# Reading a minibinder's interface with a Zoogloea phage tail assembly protein

The starting design is a 91-residue minibinder that rests a helix and part of a sheet against its target, a phage tail assembly protein from Zoogloea. All structures and binding outcomes here come from computer prediction, and none is measured in an experiment.

Target sequence: MTATTNTTAGKAGSLTTVELDHPITRGETEIRSVQIRKPKAGDLRGVSLSDLFDMKADTVMAVLPRVSTPTLAPHEINQLEVADLFKFSVRLVAVLLPAEAQQEVTQLGLN

Starting binder sequence: SEEEEEEEELKEFPFEFPFPLLNVVRALLIENGIDILHTFFKVGPHSAIAEVTYKKDGEEITYTWSYDINEKKFNVSKYVKEEEEEEEEEQ

Backbone model:
């Protein structure tokens, strides 16, 4: 069952890539896959790190536009299914863990 | 060498960070359809320990992660339960 989804920007899911269960529609196109980069200090302005590590929904939703590729608009983020939002929160926490902990996530051979 | 101040850099992360690590691992295991058999997390006065046991490819695998603030050290332990050990020694 290959590849009717060749619009995926990168690959099937990874630690920095979220494959959406419910793609976001932008006019005639769909966003099926979103990359999350590691936040820099400016990306976390006004955001509690402890809230982010706790995966607080408001906190995750505030950070997402700052670190997502393609950049997600607030109205798109507000319409995410909860399961897809959770996938984003997992990646945000993963990229903020200490380097040694990030290595453990990678070593599991999981997405 | 004799500089205890370097130990403070390791303390800049919350010493409970094995717990967020466990949460990330649990979520990724679930996303990949992998059965989780057991999880464990404990925070003591000087350490935090997190553990997950899951089944993948016929193996029962346990990871234990711990951080001790006195040692300023993150420790990892992996254990694979020998359910079909005779198959492994065939290699």
């Amino acid at each position: 069952m290959t590849a009717t989804t060749n619009t995926t920007a990168g690959k099937a899911g990874s630690l920095t890539t979220v494959e959406l269960d419910h793609p976001i529609t932008r006019g005639e196109t769909e966003i099926r896959s979103v990359q999350i980069r590691k936040p820099k200090a400016g990306d976390l302005r006004g955001v509690s790190l402890s809230d982010l590590f706790d995966m607080k929904a408001d906190t995750v939703m505030a950070v997402l536009p700052r670190v997502s590729t393609p950049t997600l608009a607030p109205h798109e983020i507000n319409q995410l299914e909860v399961a897809d939002l959770f996938k984003f929160s997992v990646r945000l926490v993963a990229v903020l863990l200490p380097a040694e902990a990030q290595q453990e996530v990678t070593q599991l051979g999981l997405n | 060498s004799e500089e205890e101040e370097e130990e403070e850099e390791l303390k800049e992360f919350p010493f409970e960070f094995p717990f967020p690590l466990l949460n990330v691992v649990r979520a990724l295991l679930i996303e990949n359809g992998i059965d989780i058999l057991h999880t464990f997390f404990k925070v003591g006065p000087h350490s935090a320990i997190a553990e997950v046991t899951y089944k993948k490819d016929g193996e029962e695998i346990t990871y234990t992660w711990s951080y001790d603030i006195n040692e300023k050290k993150f420790n990892v332990s992996k254990y694979v339960k020998e359910e079909e050990e005779e198959e492994e020694e065939e290699q």

The binder's helix lays Phe13, Phe17, Pro20, Leu21 and Val24 along a largely hydrophobic target surface that includes Phe53, Val93, Leu97, Pro98 and Ala101. On the binder's strands, Tyr54 and Tyr63 meet target Leu108, while Trp65 hydrogen-bonds to target Glu104.

Each variant mutates the binder and is compared with the baseline, the best design up to that point.

## F17Y/L21I

In the binder's helix, Phe17 touches target Pro98 and Ala101, and Leu21 touches Leu97 and Ala101. Is F17Y/L21I better, worse or a tie?

Result: Far worse, by prediction. Tyr17 has no lasting target contact, and Ile21 keeps only Leu97. An added hydroxyl or a branch close to the backbone may fit this surface poorly, but the pair cannot tell us which.

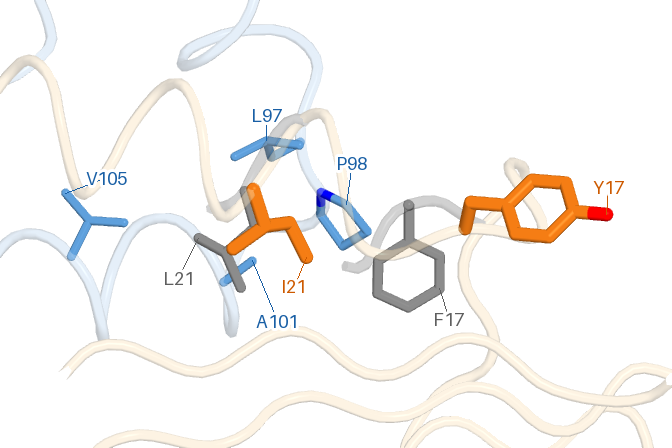
F17Y/L21I near target Leu97, Pro98 and Ala101, with old side chains gray, new ones orange and target residues blue. Dashes in these pictures mark polar contacts in a single prediction; the text goes by what most predictions agree on, which may be fewer bonds.

## E16L/L21I

The same change at Leu21 now accompanies one at helix residue Glu16, which makes no regular target contact. Does E16L/L21I make a better binder?

Result: No, it is predicted to be a far poorer one. Leu16 stays clear of the target and Ile21 keeps both partners, yet binder Trp65 loses its hydrogen bond to target Glu104. Suspicion falls on the recurring isoleucine.

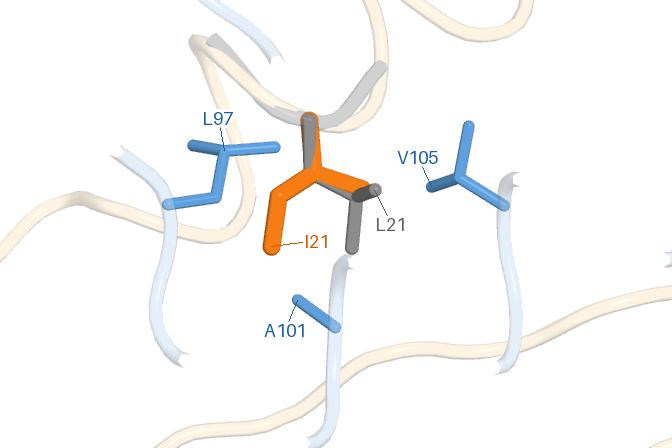
L21I beside target Leu97, Ala101 and Val105.

## P20G/L21I

Binder Pro20 rests against target Phe53, next to Leu21 in the helix. Should we worry that P20G/L21I will harm binding?

Result: Yes, binding is predicted to worsen sharply. No reliable bound arrangement emerges, so there are no contacts to interpret, though Ile21 is again present.

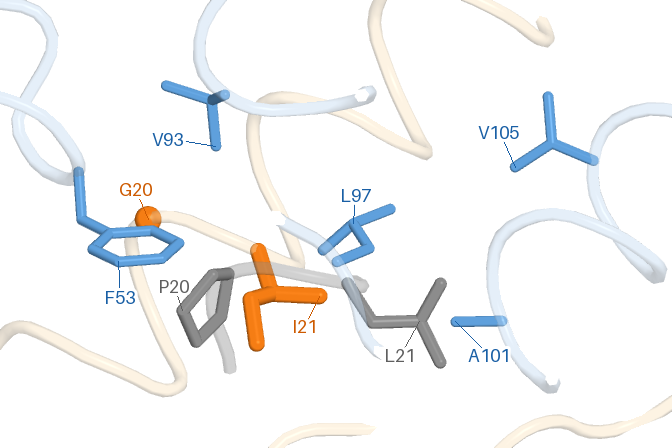
P20G/L21I with target Phe53, Val93, Leu97 and Ala101.

## L29H

Further along the binder's helix, Leu29 meets target Leu110. After L29H, how well does the design bind?

Result: Probably much less well than before. The binder cannot be placed with confidence. A polar ring may be a poor substitute for leucine in a hydrophobic contact.

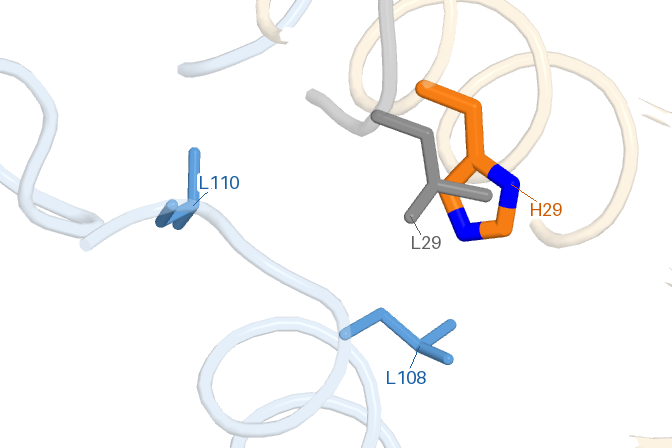
L29H near target Leu108 and Leu110.

## E16L/F17Y

Of these two helix neighbors, only Phe17 engages the target, at Pro98 and Ala101. What happens to predicted affinity with E16L/F17Y?

Result: Predicted affinity falls. Neither new side chain holds a target contact, and binder Phe13 lets go of Pro98. Thinner packing around that target proline is a plausible cause.

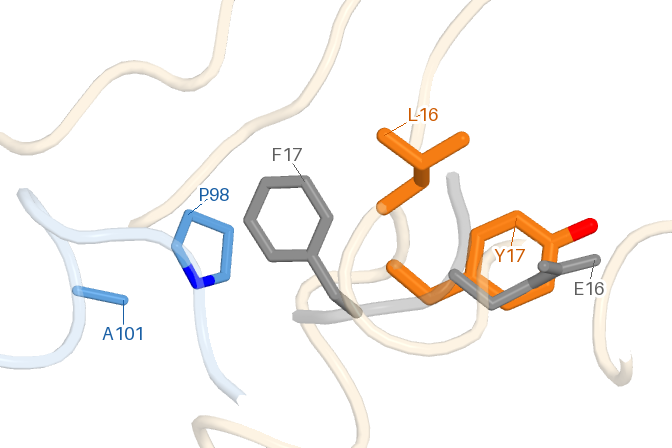
E16L/F17Y with target Pro98 and Ala101.

## Y63F

On the binder's third strand, Tyr63 lies against target Leu108. Would Y63F, which removes its hydroxyl, give a firmer hold?

Result: No, the predicted hold is far weaker. Phe63 leaves Leu108 and only grazes target Glu104. The position may prefer a polar tip, although the contacts do not explain so large a loss.

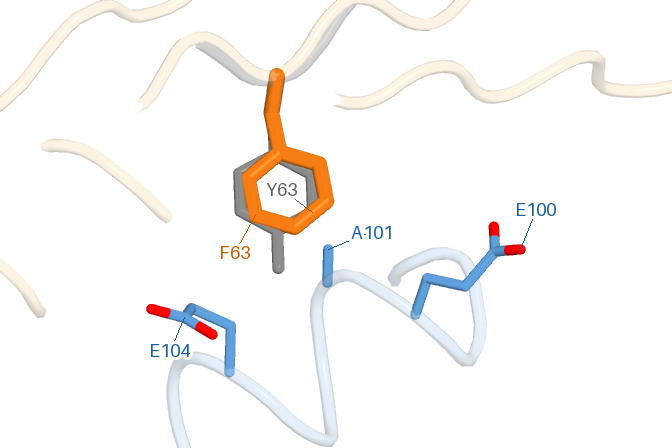
Y63F near target Glu100, Ala101 and Glu104, with the old binder overlaid on the new pose.

## Y63R

Here Tyr63, with its contact to target Leu108, gives way to a long, positively charged side chain. How would you label Y63R: better, worse or a tie?

Result: Better, in the prediction. Arg63 keeps Leu108, forms a salt bridge with target Glu104 and hydrogen-bonds to the backbone of target Gln107. Arginine likely suits this spot because its stem can cover a hydrophobic residue while its tip serves polar partners. Y63R joins the baseline.

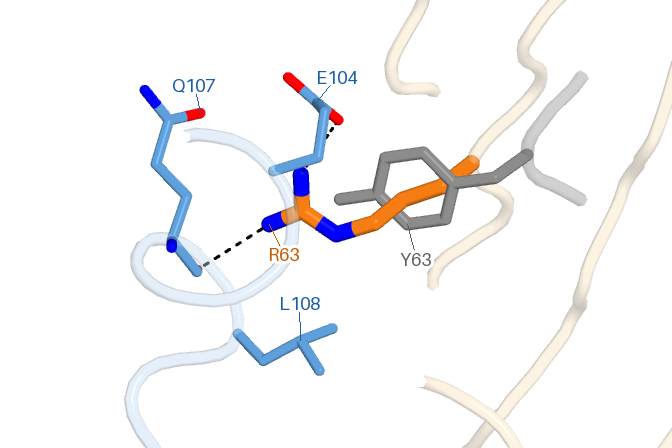
Y63R with target Glu104, Gln107 and Leu108.

## L21K/V76A

Binder Leu21 now touches target Leu97, Ala101 and Glu104, and Val76, on the fourth strand, also touches Glu104. Does L21K/V76A improve on the baseline?

Result: No, it is a much poorer binder by prediction, with no dependable placement on the target. Burying a charge at 21 could be costly, as could trimming the side chain at 76.

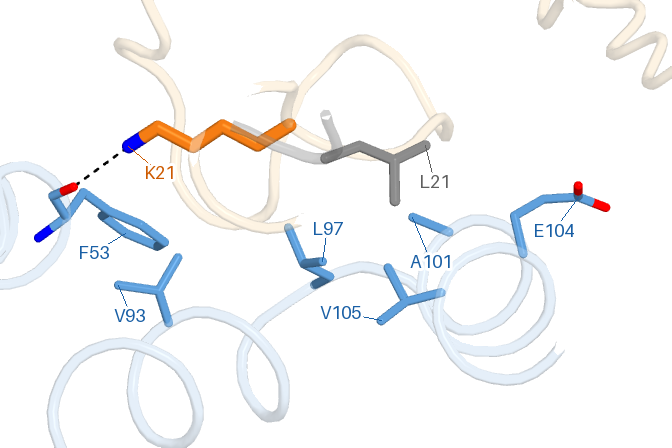
L21K among target Leu97, Ala101, Glu104 and Val105.

## P20V/R63K

Binder Pro20 meets target Phe53 and Leu97, while Arg63 spans Glu104, Gln107 and Leu108. Is P20V/R63K cause for concern?

Result: No, it seems to leave predicted binding alone. Val20 keeps both partners, and Lys63 keeps only the salt bridge. That charge pairing may be the main contribution of position 63, unless valine is offsetting a loss. The baseline stays.

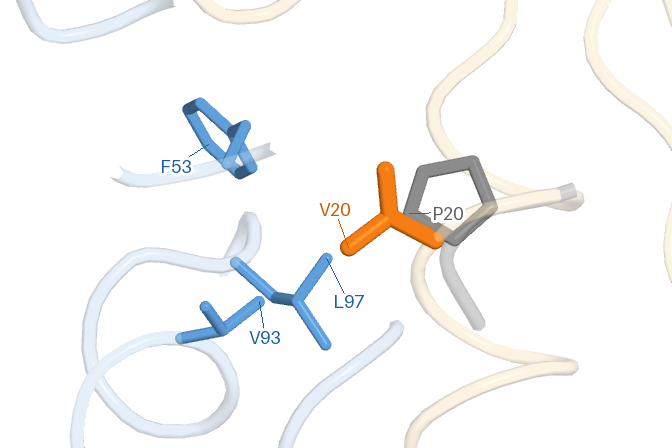
P20V beside target Phe53, Val93 and Leu97.

## L29W/K56F

Binder Leu29 touches target Leu110, and Lys56, on the second strand, brushes Leu108, Gly109 and Leu110. How well does the design bind after L29W/K56F?

Result: Probably far less well. The prediction finds no convincing complex. Two large rings may crowd this end of the target, and as with histidine, position 29 may miss its leucine.

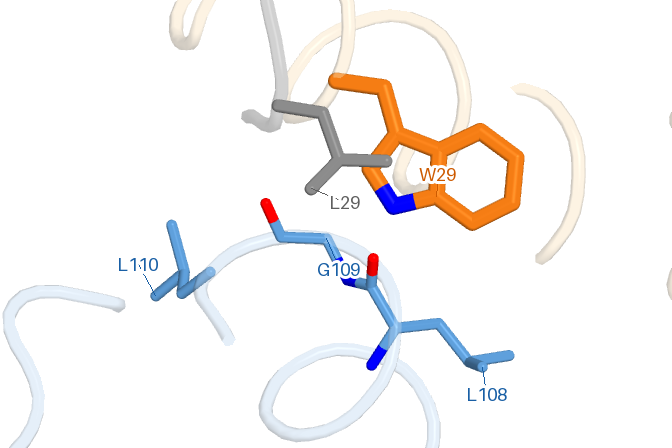
L29W near target Leu108, Gly109 and Leu110.

## P20W/V24L

One helical turn from binder Pro20, which touches target Phe53 and Leu97, Val24 meets Val93, Ala94 and Val105. How does predicted affinity respond to P20W/V24L?

Result: It falls. Trp20 adds target Val93 and a hydrogen bond to the Phe53 backbone, while Leu24 touches Val90 and Ala94. However, binder Arg63 loses its salt bridge, and Ala27 and Leu28 each lose a contact. Extra bulk may gain packing locally while prying the interface apart elsewhere.

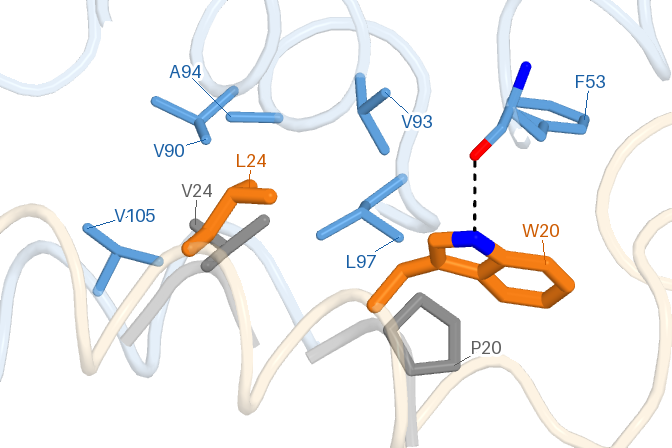
P20W/V24L with target Phe53, Val90, Val93, Ala94 and Leu97.

## E16L/L28K

In the binder's helix, Glu16 is still unengaged, and Leu28 sits against target Val90. Would E16L/L28K hold the target more firmly?

Result: No, less firmly, according to the model. Leu16 finds no partner. Lys28 reaches target Val105 and hydrogen-bonds to the Asn111 backbone, but it leaves Val90 and lies near Arg91, where like charges probably repel.

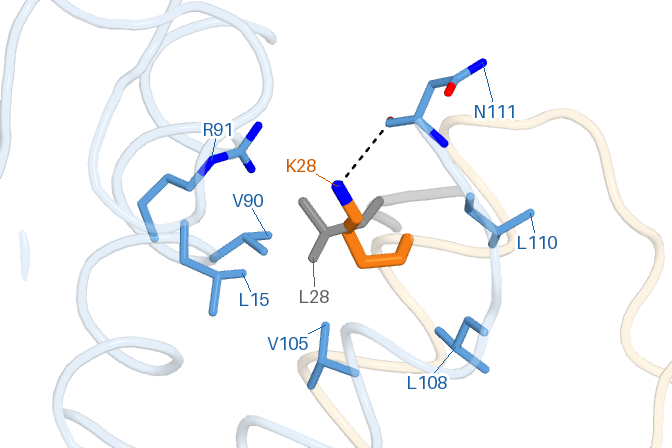
L28K near target Val90, Arg91, Val105 and Asn111.

## E8M/V25A

Binder Glu8, early in the helix, has no persistent target contact, whereas Val25 touches target Leu108. Which describes E8M/V25A: better, worse or a tie?

Result: Better, as computed. Met8 remains uninvolved and Ala25 only skims Leu108, but binder Lys56 gains a hydrogen bond to the backbone of target Gly109. The smaller alanine might let that loop settle closer, though neither mutation is tested alone. Both enter the baseline.

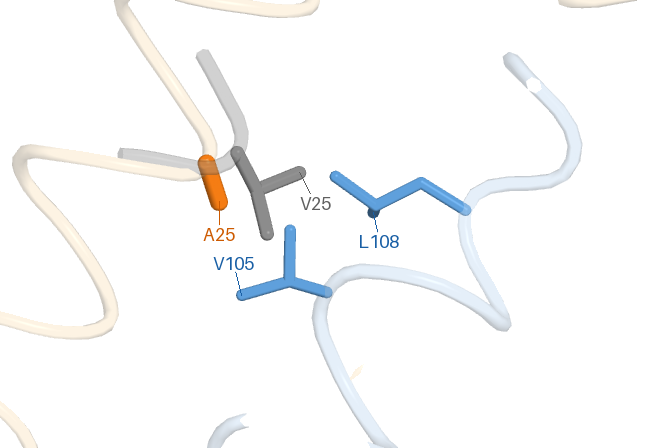
V25A beside target Val105 and Leu108.

## E16L/P20G

Binder Glu16 has no settled partner, and Pro20, a turn away, lies against target Phe53 and Leu97. Is the E16L/P20G version the better binder?

Result: Yes, it is predicted to be. The binder repositions, and Leu16 now engages target Leu49, Ser50 and Phe53, while Gly20 just brushes Phe53 and Val93. Binder Phe13 gains Leu49, and Phe17 gains Phe53 and Leu97, although a few contacts elsewhere lapse.

Each mutation has appeared in poorer variants, and Leu16 never engaged the target with proline at 20. Removing that ring may make room for leucine to reach the patch. Both are carried forward.

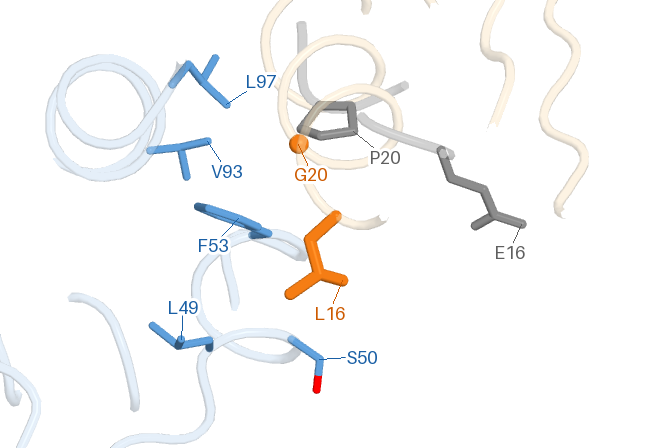
E16L/P20G with target Leu49, Ser50, Phe53 and Val93.

## L28W/V76N

Binder Leu28 now nestles among target Val90, Gly109, Leu110 and Asn111, and strand residue Val76 touches Glu100 and Glu104. Should we fear for binding with L28W/V76N?

Result: Yes, predicted binding deteriorates badly. The binder moves, and Trp28 trades its partners for target Ser14, Leu15 and Val105, with a backbone hydrogen bond to the last. Asn76 hydrogen-bonds to target Glu104, but binder Asn32 loses its bond to Gly109. Tryptophan may be too large for the space leucine fills.

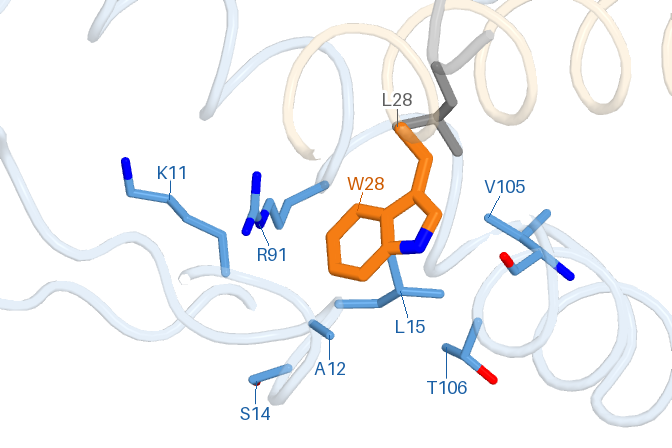
L28W near target Ser14, Leu15 and Val105.

## F17Y/K56L

Binder Phe17 touches target Phe53, Leu97 and Pro98, while Lys56 no longer holds a contact. After F17Y/K56L, how well does the design bind?

Result: Probably about as well as before. Tyr17 keeps Leu97 and Pro98, Leu56 has no partner, and some contacts with target Gly109 and Asn111 slip. Tyrosine seems tolerable in this setting, perhaps because it retains the ring. The baseline is unchanged.

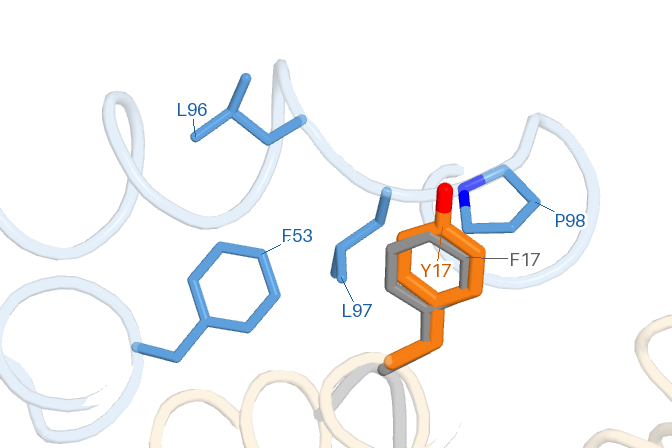
F17Y with target Phe53, Leu97 and Pro98.

## L16I

Binder Leu16 covers target Leu49, Ser50 and Phe53. What does L16I, a switch to its isomer, do to predicted affinity?

Result: Predicted affinity falls steeply. Ile16 reaches only Phe53, binder Phe13 and Phe19 lose that same residue, and Phe17 loses Leu97. Both isomers are hydrophobic, so shape is the likely cause: isoleucine branches nearer the backbone.

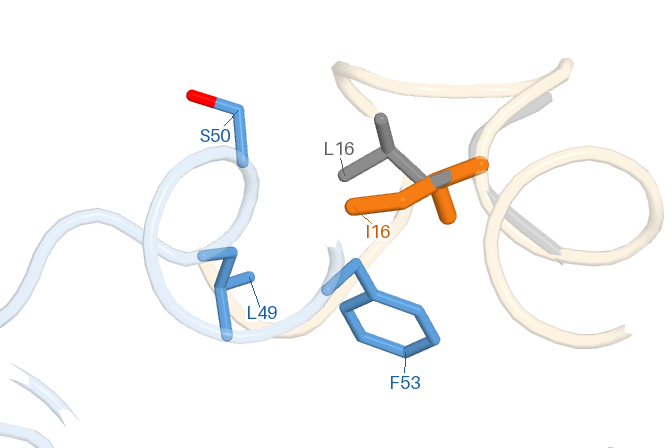
L16I beside target Leu49, Ser50 and Phe53.

## F17Y/L21I

This pair returns on the current baseline, where binder Phe17 meets target Phe53, Leu97 and Pro98, and Leu21 meets Leu97, Ala101 and Glu104. Would F17Y/L21I tighten the grip here?

Result: No, the modelled grip is much looser. Tyr17 loses Leu97, Ile21 loses Glu104, and binder Arg63 drops its hydrogen bond to target Gln107. Since F17Y/K56L ties on this baseline, isoleucine is the likelier cause.

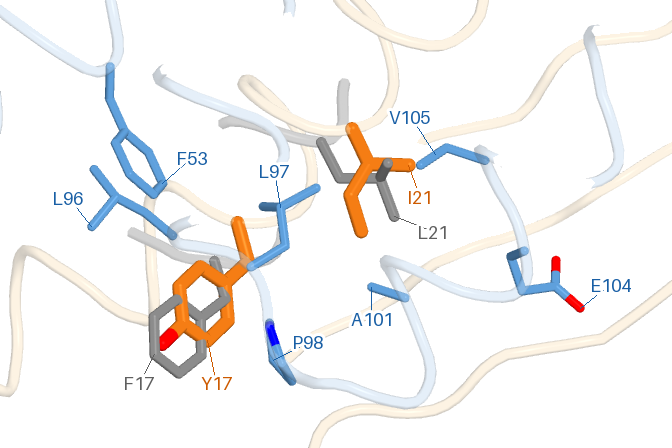
F17Y/L21I with target Phe53, Leu97, Pro98, Ala101 and Glu104.

## F17M/Y54F

Alongside binder Phe17, with its contacts to target Phe53, Leu97 and Pro98, this variant changes Tyr54, a second-strand residue touching Leu108. Is F17M/Y54F better, worse or a tie?

Result: Far worse, by prediction. Phe54 keeps Leu108, but Met17 touches only Pro98 and Ala101. The binder sits differently, pulling Leu16 off target Leu49 and Ser50. The ring at 17 may help anchor that patch, though the missing hydroxyl at 54 could also matter.

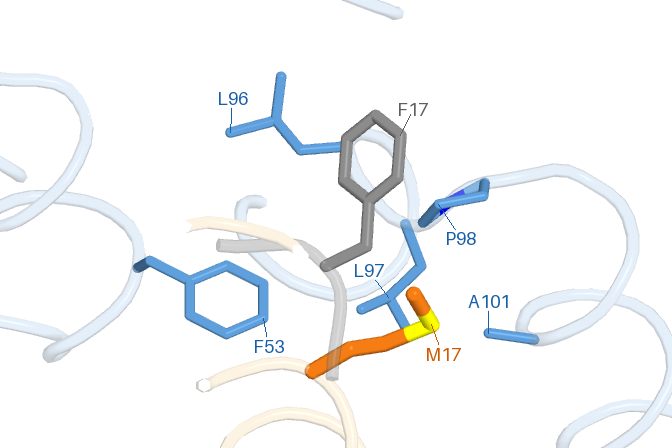
F17M near target Phe53, Leu97, Pro98 and Ala101.

## The resulting design

The best design is the E16L/P20G variant, which also carries Y63R and E8M/V25A. It is predicted to bind far better than the start, with a confidently modelled interface.

Final binder sequence: SEEEEEEMELKEFPFLFPFGLLNVARALLIENGIDILHTFFKVGPHSAIAEVTYKKDGEEITRTWSYDINEKKFNVSKYVKEEEEEEEEEQ

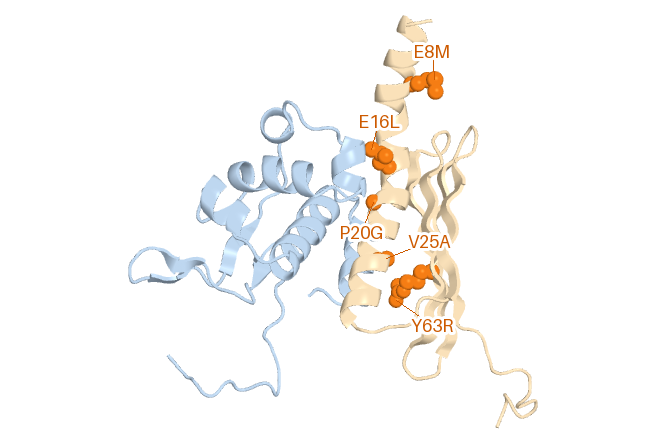
The final complex, with the target pale blue, the binder pale orange and the side chains that differ from the start as orange spheres.

## What the target wants

The predictions favor a closely fitted hydrophobic helix face. Binder Phe13, Leu16, Phe17 and Phe19 gather around target Phe53, with Leu16 also reaching Leu49 and Ser50. That arrangement appears with glycine at 20 and may need an aromatic ring at 17. Further along, binder Leu21 covers target Leu97 and Ala101, Val24 meets Val90 and Val93, and Leu28 and Leu29 meet the target's end, from Leu108 to Asn111. Alanine suffices at 25.

On the sheet, the predictions favor a positive charge at 63 facing target Glu104. Arginine has the clearest support, backed by a hydrogen bond from binder Trp65 and by Tyr54 against target Leu108.

The clearest changes to avoid, each predicted to be very costly alone, are isoleucine at 16, histidine at 29 and phenylalanine at 63. Paired mutations also argue, less directly, against isoleucine or lysine at 21, lysine or tryptophan at 28, tryptophan at 29, and enlarging 20 and 24 together. Across this surface, the predictions reward the shape of a side chain as well as its hydrophobicity.